The target is a bacterial carboxymuconolactone decarboxylase-like domain-containing protein.

Target sequence: MRMNYQAAAPDVMTAMIGLETYLARQSRREDGVDKPLMELVKIRVSQINGCAYCLDMHTKDARALGETEQRIYALSAWRETPFFTDRERAALTWAEANTLLPQGVSQQLFEEVREYFSEAQLANLTLAIATINAWNRFGVSFAPVPGSYQPG

Starting minibinder sequence: LKHIKFDEKNLKREKGDMYYLAMYMLDPVLDYVEEQFKKNGLDVDDDEAVDAEVVRVLMEYFDEVESQ

Folding the sequences together gives this model.
């Protein structure tokens, strides 16, 4: 571990936990972005950003929610597989564009994704993407050791 | 905090890592807070109040774990 950021600035955790609490509550609504989909997105974003800490956590969380090993193994090449629904593919494309942000987010992409997500769902999905991107920065910048996490 | 159902073995494994503990405990704590709101006649749809209580409970538990 390069630096213990949680000890250095513990209020960072308060802020980040606030975002996760909102995302958890909205995921429980019938019209919310569900937790399995959010875990899939979190894995993909963590692959792009190279966050081993978050990959260890969210692959385990996805498996605990019923995600298959094969879908996780193929996720980094998801475009080349038939393993994901059209709605999942829309979320993954949106997550990649919002992670590789300097490449831009086009009006055409927005219109395509809106076919599968209401305005509220897309806002919440975007927050989930931003939140995992923030966690990825802590995991890459301060290099906490992965491996010990176990989901309930 | 003793009213929240979770596996204490996982909590002991991640002592001192608030991120791991938060992700593990978030759903059980949310269940507990919503249950308490219902029992006390509080509005479970009051997003700000529910969120504040969840964060308070989680941070209180972290203080207890760190003191052991």
């Amino acid at each position: 571990m390069r630096m213990n950021y949680q000890a250095a600035a513990p209020d960072v955790m308060t802020a980040m936990i606030g975002l996760e609490t909102y995302l958890a509550r909205q995921s429980r609504r019938e019209d919310g972005v569900d937790k399995p989909l959010m875990e899939l997105v979190k894995i993909r974003v963590s692959q792009i950003n190279g966050c081993a800490y978050c990959l260890d956590m969210h692959t385990k969380d996805a498996r605990a929610l019923g995600e298959t090993e094969q879908r996780i193994y193929a996720l980094s090449a998801w475009r080349e597989t038939p393993f994901f629904t059209d709605r999942e593919r829309a979320a993954l494309t949106w997550a990649e564009a919002n992670t590789l942000l300097p490449q831009g987010v086009s009006q055409q992409l927005f219109e395509e994704v809106r076919e599968y997500f209401s305005e509220a769902q897309l806002a919440n999905l975007t927050l989930a993407i931003a939140t995992i991107n923030a966690w990825n920065r802590f995991g890459v910048s301060f290099a906490p050791v992965p491996g010990s996490y176990q989901p309930g | 905090l003793k009213h929240i159902k979770f596996d204490e073995k996982n909590l002991k494994r991640e002592k001192g890592d608030m991120y791991y503990l938060a992700m593990y405990m978030l759903d059980p704590v949310l269940d507990y807070v919503e249950e308490q709101f219902k029992k006390n006649g509080l509005d479970v749809d009051d997003d700000e109040a529910v969120d504040a209580e969840v964060v308070r409970v989680l941070m209180e538990y972290f203080d207890e774990v760190e003191s052991q």

All structures and binding outcomes here are computed predictions, untested by experiment.

## Variant 1: D17L

Bearing the D17L replacement, the binder is predicted to bind less strongly. Its loop residue D17 hydrogen bonds to target Q6 and Y53, which a leucine side chain cannot do. That loss is the likely cause, although the variant has no reliable bound model. The starting design remains the parent sequence, on which the next variant is built.

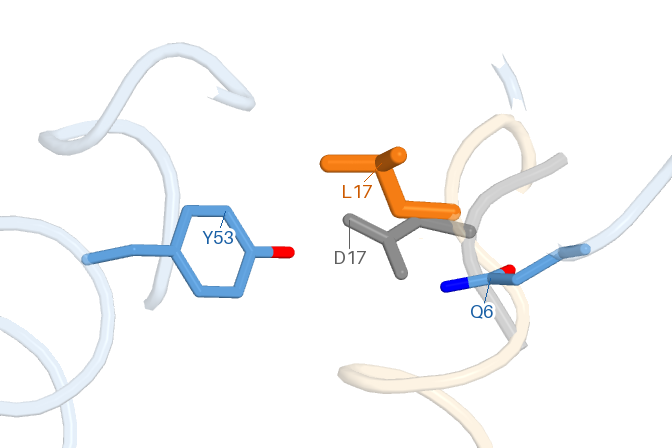
D17L near target Q6 and Y53, with the old side chain gray, the new one orange and target residues blue. The close-ups each come from a single predicted structure, whose polar contacts are dashed; the discussion ignores those that don't recur across predictions.

## Variant 2: Y19S/D31Q

According to the prediction, Y19S/D31Q makes the binder far worse at holding the target, and it is dropped. In the binder's second helix, Y19 rests against target Y53, M57 and W135, while D31 forms a salt bridge with target R28. Lost bulk, lost charge or both could be responsible, but the variant's placement is too uncertain to tell.

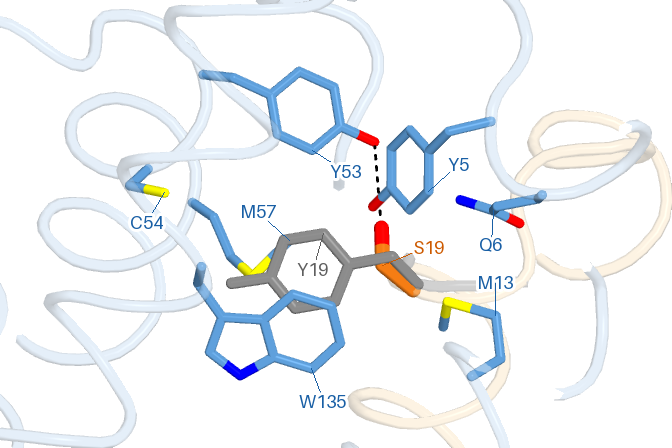
Y19S among target Y53, M57 and W135.

## Variant 3: D27Y/V50Y

The computed verdict on D27Y/V50Y is neutral, so the parent sequence stays. Binder Y27 gives up salt bridges to target R28 and K35, but lies against both and A24 and hydrogen bonds to target S27, perhaps an even trade. Binder Y50 contacts target R25, as valine does.

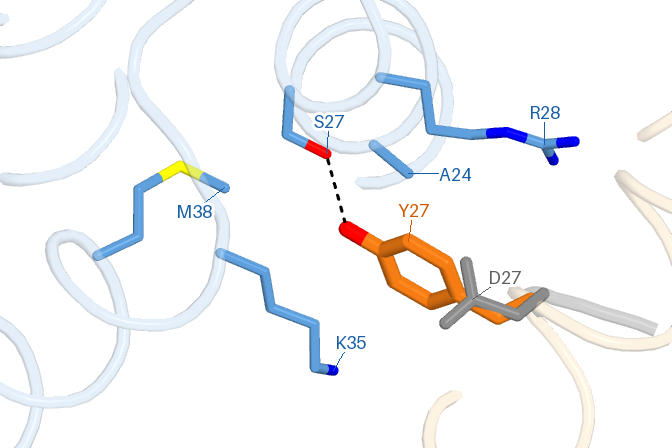
D27Y beside target A24, S27, R28 and K35.

## Variant 4: Y19H/Y20A

The Y19H/Y20A variant is expected to bind more strongly than the parent sequence, and takes its place. Binder H19 keeps the contacts with target Y53, M57 and W135 using a smaller ring, while A20 largely withdraws from target Y149. Binder E14 now meets Y149 and loses its hydrogen bond to target S148, whose backbone bonds to binder R13. Smaller side chains may let this region settle differently, though neither replacement can be credited alone.

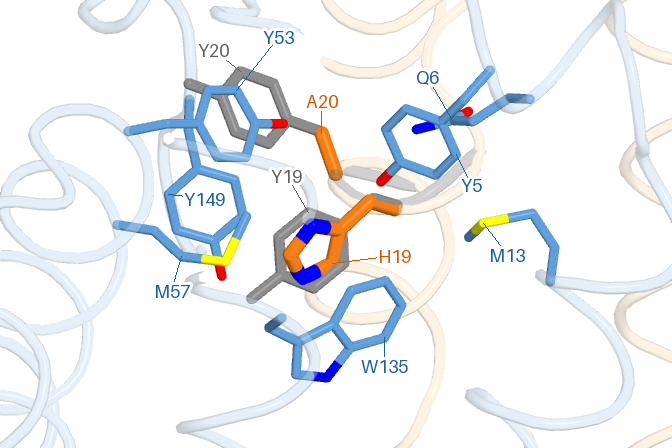
Y19H/Y20A with target Y53, M57, W135 and Y149.

## Variant 5: M23I/Y24E

Relative to the parent sequence, M23I/Y24E makes the modelled interaction neither stronger nor weaker, and is not kept. Binder I23 preserves methionine's contacts with target E20, M57 and Y149. Binder E24 loses target P151 but still reaches G152, suggesting that the tyrosine ring is dispensable.

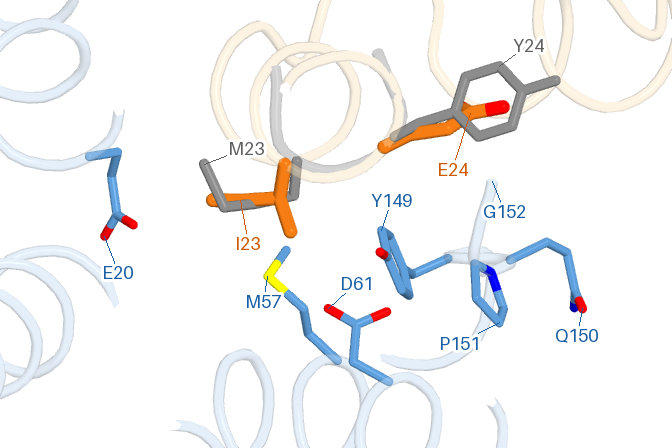
M23I/Y24E near target E20, M57, P151 and G152.

## Variant 6: N10S/D27Y

In the N10S/D27Y variant, predicted recognition of the target about equals that of the parent sequence, which stays. Binder N10 only grazes target Q150 and G152, so serine has little to lose. Binder Y27 again exchanges salt bridges for packing, here against target A24 and K35, and a hydrogen bond to target S27.

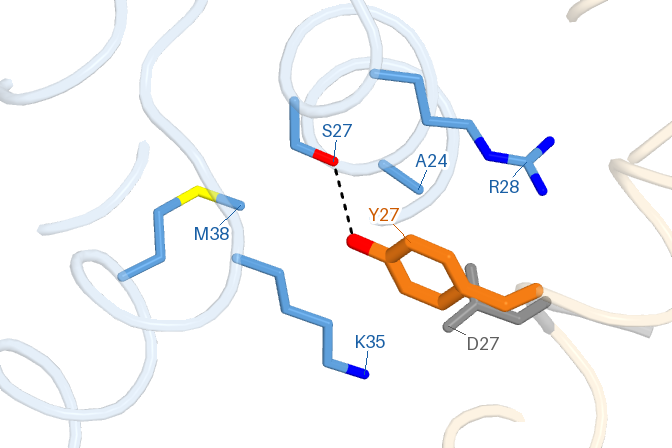
D27Y with target A24, S27 and K35.

## Variant 7: N10V/M18P/H19Q

With N10V/M18P/H19Q, the binder is predicted to bind less strongly, and the set is dropped. Binder V10 remains peripheral, and Q19 keeps histidine's packing partners. Binder P18 loses contact with target P10 and the backbone hydrogen bond to target Q6, which also parts from binder D17. Proline has no backbone NH to donate, making it a plausible but unproven culprit.

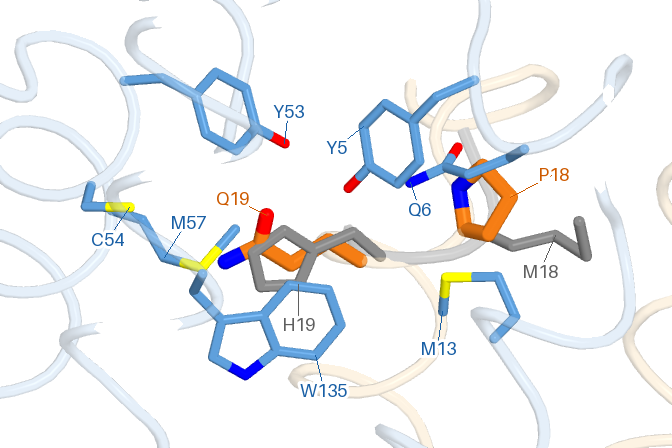
M18P/H19Q near target Q6, M13, Y53 and W135.

## Variant 8: D17S/M18R/Y24N

The prediction leaves D17S/M18R/Y24N no better or worse at holding the target, so the parent sequence stands. Binder S17 hydrogen bonds to target Y53 but no longer to Q6, while binder R18 preserves the backbone bond to Q6. Binder N24 adds hydrogen bonds to the backbone of target Q150 and G152, possibly offsetting the loss.

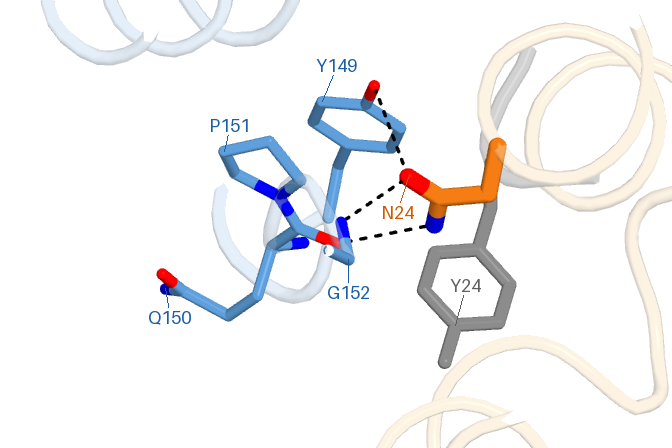
Y24N alongside target Y149, Q150, P151 and G152.

## Variant 9: H19T

For H19T, the computed effect is inconsequential, and histidine stays. Binder T19 still sits against target Y53, M57 and W135 and adds a hydrogen bond to Q6. Nearby, binder R13 releases target S148 and Q150 as binder K12 engages Q150. Position 19 evidently does not require a ring.

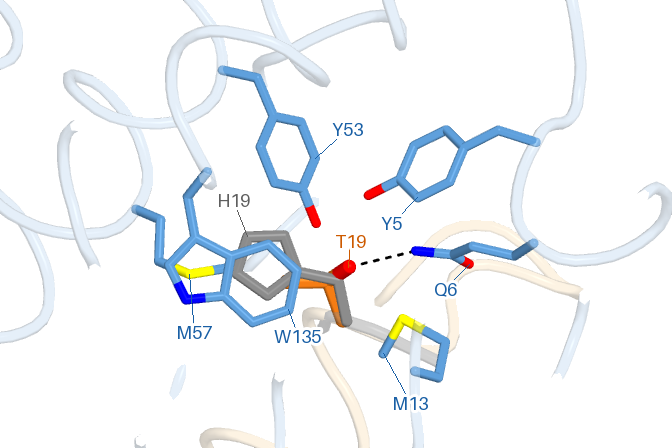
H19T among target Q6, Y53, M57 and W135.

## Variant 10: H19I/V54Q

The H19I/V54Q variant is expected to bind far more weakly than the parent sequence, and is discarded. It puts a nonpolar residue where binder H19 meets target Y53, M57 and W135, and a longer, polar one where binder V54 meets target T21. Either could be a poor fit, and there is no dependable model of the complex to distinguish them.

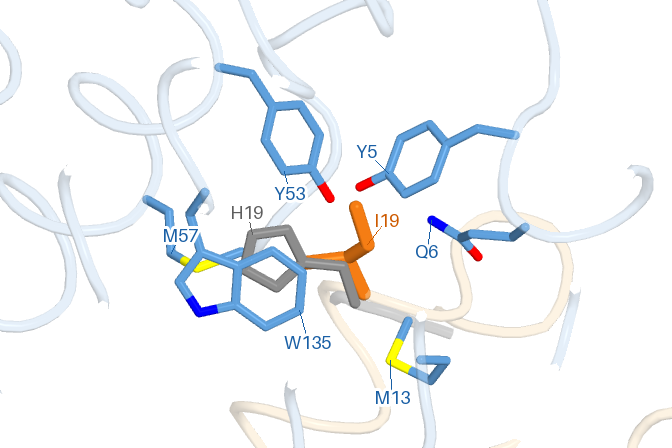
H19I near target Y53, M57 and W135.

## Variant 11: H19F

Compared with the parent sequence, H19F weakens the predicted interaction, so histidine stays. Binder F19 has the same packing partners plus a backbone hydrogen bond to target Q6, while binder M23 loses target Y149. These contacts do not clearly explain the result, but the site may prefer a smaller side chain with some polarity.

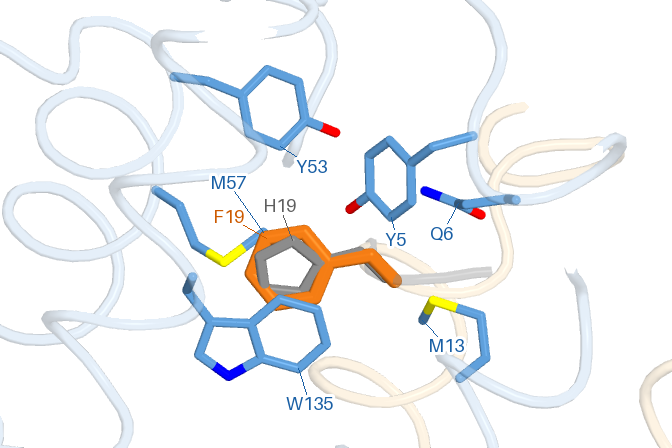
H19F with target Q6, Y53, M57 and W135.

## Variant 12: D17E/A22S

In the D17E/A22S variant, modelled recognition is far poorer than in the parent sequence, which is retained. Binder S22 touches target I17 just as alanine does, but binder E17 loses the hydrogen bonds to target Q6 and Y53. Glutamate's extra carbon may misplace the acidic group, although a cost from serine cannot be excluded.

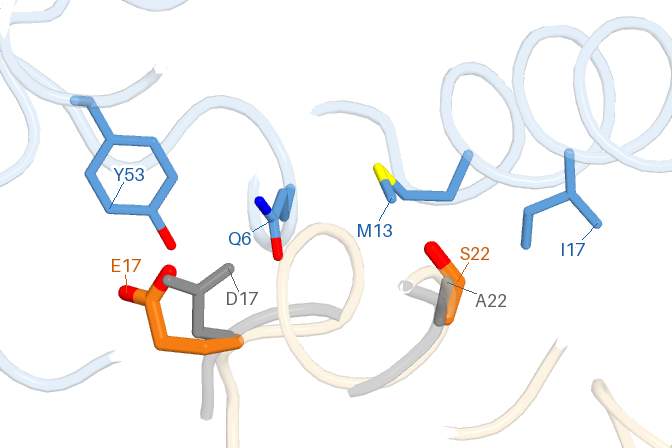
D17E/A22S near target Q6, I17 and Y53.

## Variant 13: F62I

Carrying F62I, the binder is predicted to bind far more strongly, and this becomes the parent sequence. In the binder's third helix, F62 leans on target I17, whereas I62 hardly reaches it. New contacts appear elsewhere: binder D17 against target Y53, binder V55 against target T21, and a backbone hydrogen bond from binder V44 to target R25. Removing the bulky ring may let the helices seat better, despite some lost packing at binder M18 and L26.

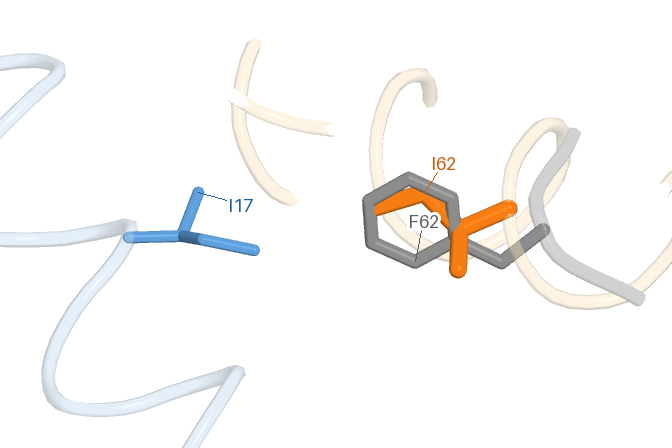
F62I beside target I17.

## Variant 14: L26F/D51Y/L58F

By prediction, L26F/D51Y/L58F makes the binder much worse at holding the target, and it is dropped. Binder F26 gains target T21 and binder F58 presses on target I17, while binder Y51 trades the salt bridge with target R25 for contact with Y22. Binder D17, L30 and V55 also lose contacts, suggesting that the added rings crowd the interface.

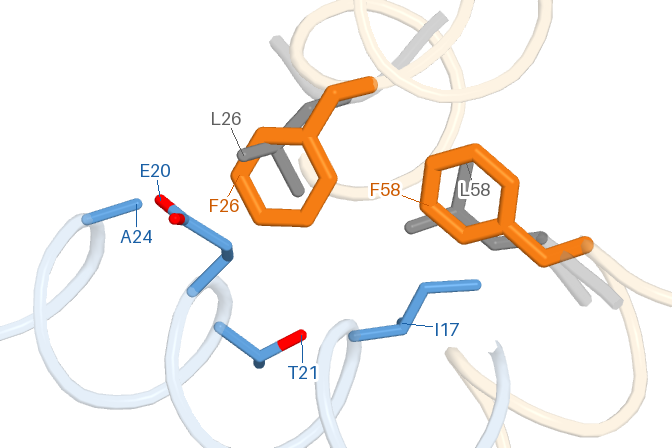
L26F/L58F facing target I17, E20, T21 and A24.

## Variant 15: N10I/D51N

The computed verdict on N10I/D51N is beneficial, and both join the parent sequence. Binder I10 rests against target Q150, where asparagine has no lasting contact. Binder N51 stays against target T21 and replaces the salt bridge to R25 with a hydrogen bond. The added packing may help, but the two effects cannot be separated.

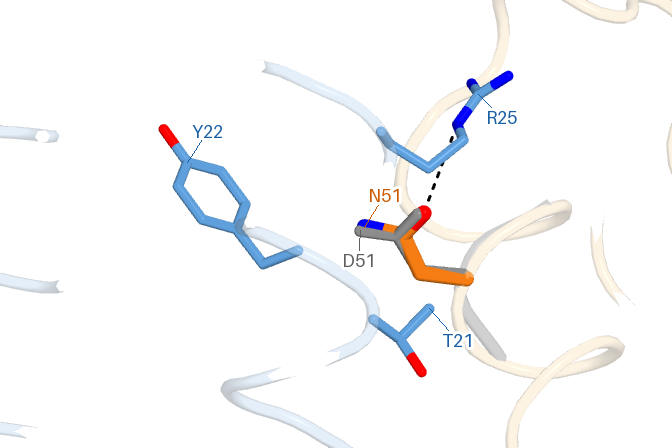
D51N near target T21, Y22 and R25.

## Variant 16: E14Q/L30I/D46N

The E14Q/L30I/D46N variant is expected to bind more strongly than the parent sequence, and is carried forward. Binder Q14 keeps glutamate's contacts with target Y149 and Q150, and binder N46 has no stable target partner. Binder I30 retains target R25 and R28 but leaves A24, while binder L26 regains target T21. These small shifts offer no clear explanation for the gain.

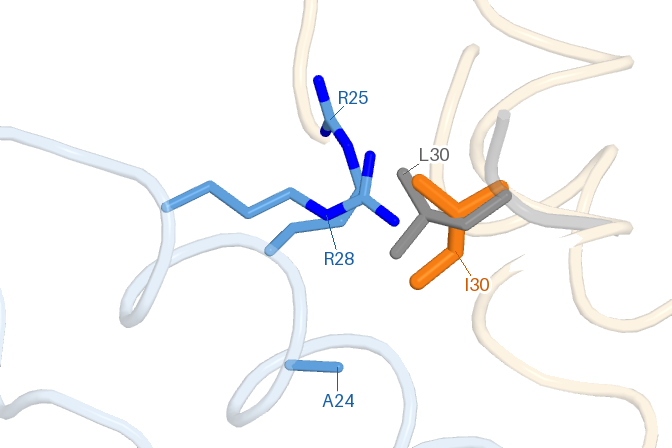
L30I beside target A24, R25 and R28.

## Variant 17: Q14M/M18K

Against the parent sequence, Q14M/M18K leaves the predicted interaction about as strong, and is not adopted. Binder M14 stays against target Y149 but loses the hydrogen bond to Q150. Binder K18 keeps target M13 and the backbone bond to Q6, suggesting that the main chain matters more here than methionine itself.

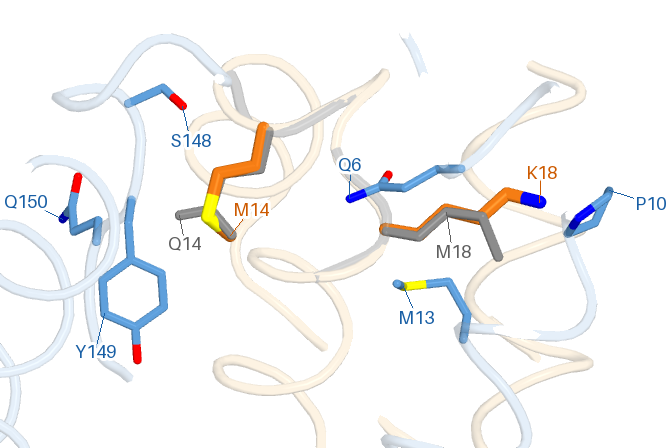
Q14M/M18K with target Q6, M13, Y149 and Q150.

## Variant 18: R13A/H19Q

In the R13A/H19Q variant, computed recognition is on par with the parent sequence, which stays. Binder Q19 preserves the packing against target Y53, M57 and W135. Binder A13 gives up hydrogen bonds to the backbone of target G147 and S148, and binder D17 and A20 also lose hydrogen bonding. Removing arginine's positive charge from beside target K60 may compensate.

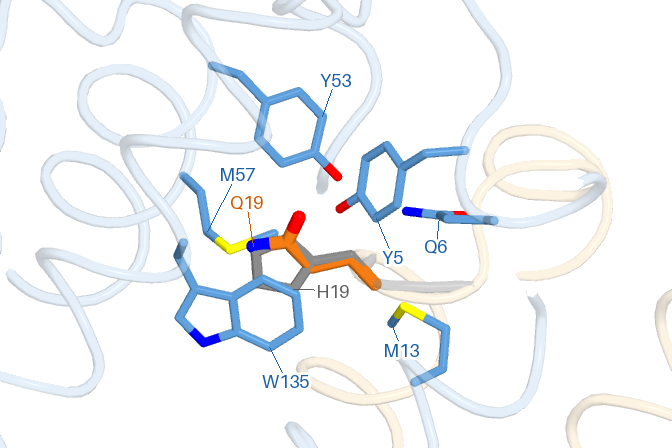
H19Q among target Y53, M57 and W135.

## What the target wants

The best design overall is variant 16, which carries N10I/E14Q/Y19H/Y20A/L30I/D46N/D51N/F62I and is predicted to bind far better than the start, with a confidently modelled interface.

Final sequence: LKHIKFDEKILKRQKGDMHALAMYMLDPVIDYVEEQFKKNGLDVDNDEAVNAEVVRVLMEYIDEVESQ

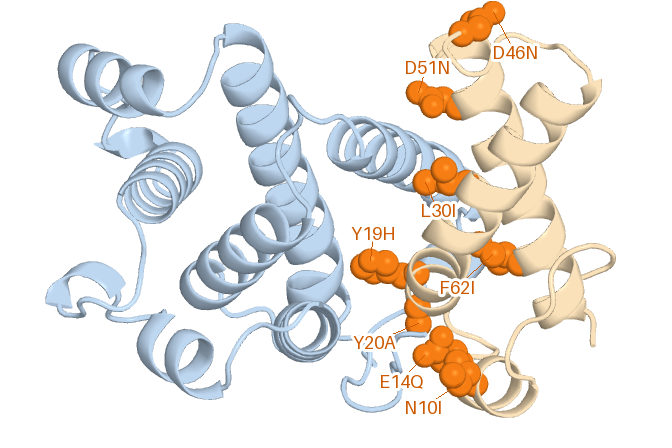
The final complex, with the target pale blue, the binder pale orange and side chains that differ from the start as orange spheres.

Around target Q6 and Y53, the predictions favor a short hydrogen-bonding side chain at binder position 17 and a backbone able to hydrogen bond at 18. Binder position 19 suits a moderately sized, polar residue against target Y53, M57 and W135: threonine matches histidine, while phenylalanine falls short. The best design pairs H19 with a small A20.

Along target I17, T21 and A24, they favor aliphatic side chains at binder positions 22, 26, 54, 55 and 58, and strongly prefer isoleucine to phenylalanine at 62. Target R25 and R28 are met by binder D27, D31, E34, D47 and N51, though charge appears optional at 27 and 51.

The predictions argue against leucine at binder position 17. Judging only from combined replacements, they also disfavor glutamate at 17, proline at 18, serine or isoleucine at 19, and a cluster of aromatic rings at 26, 51 and 58.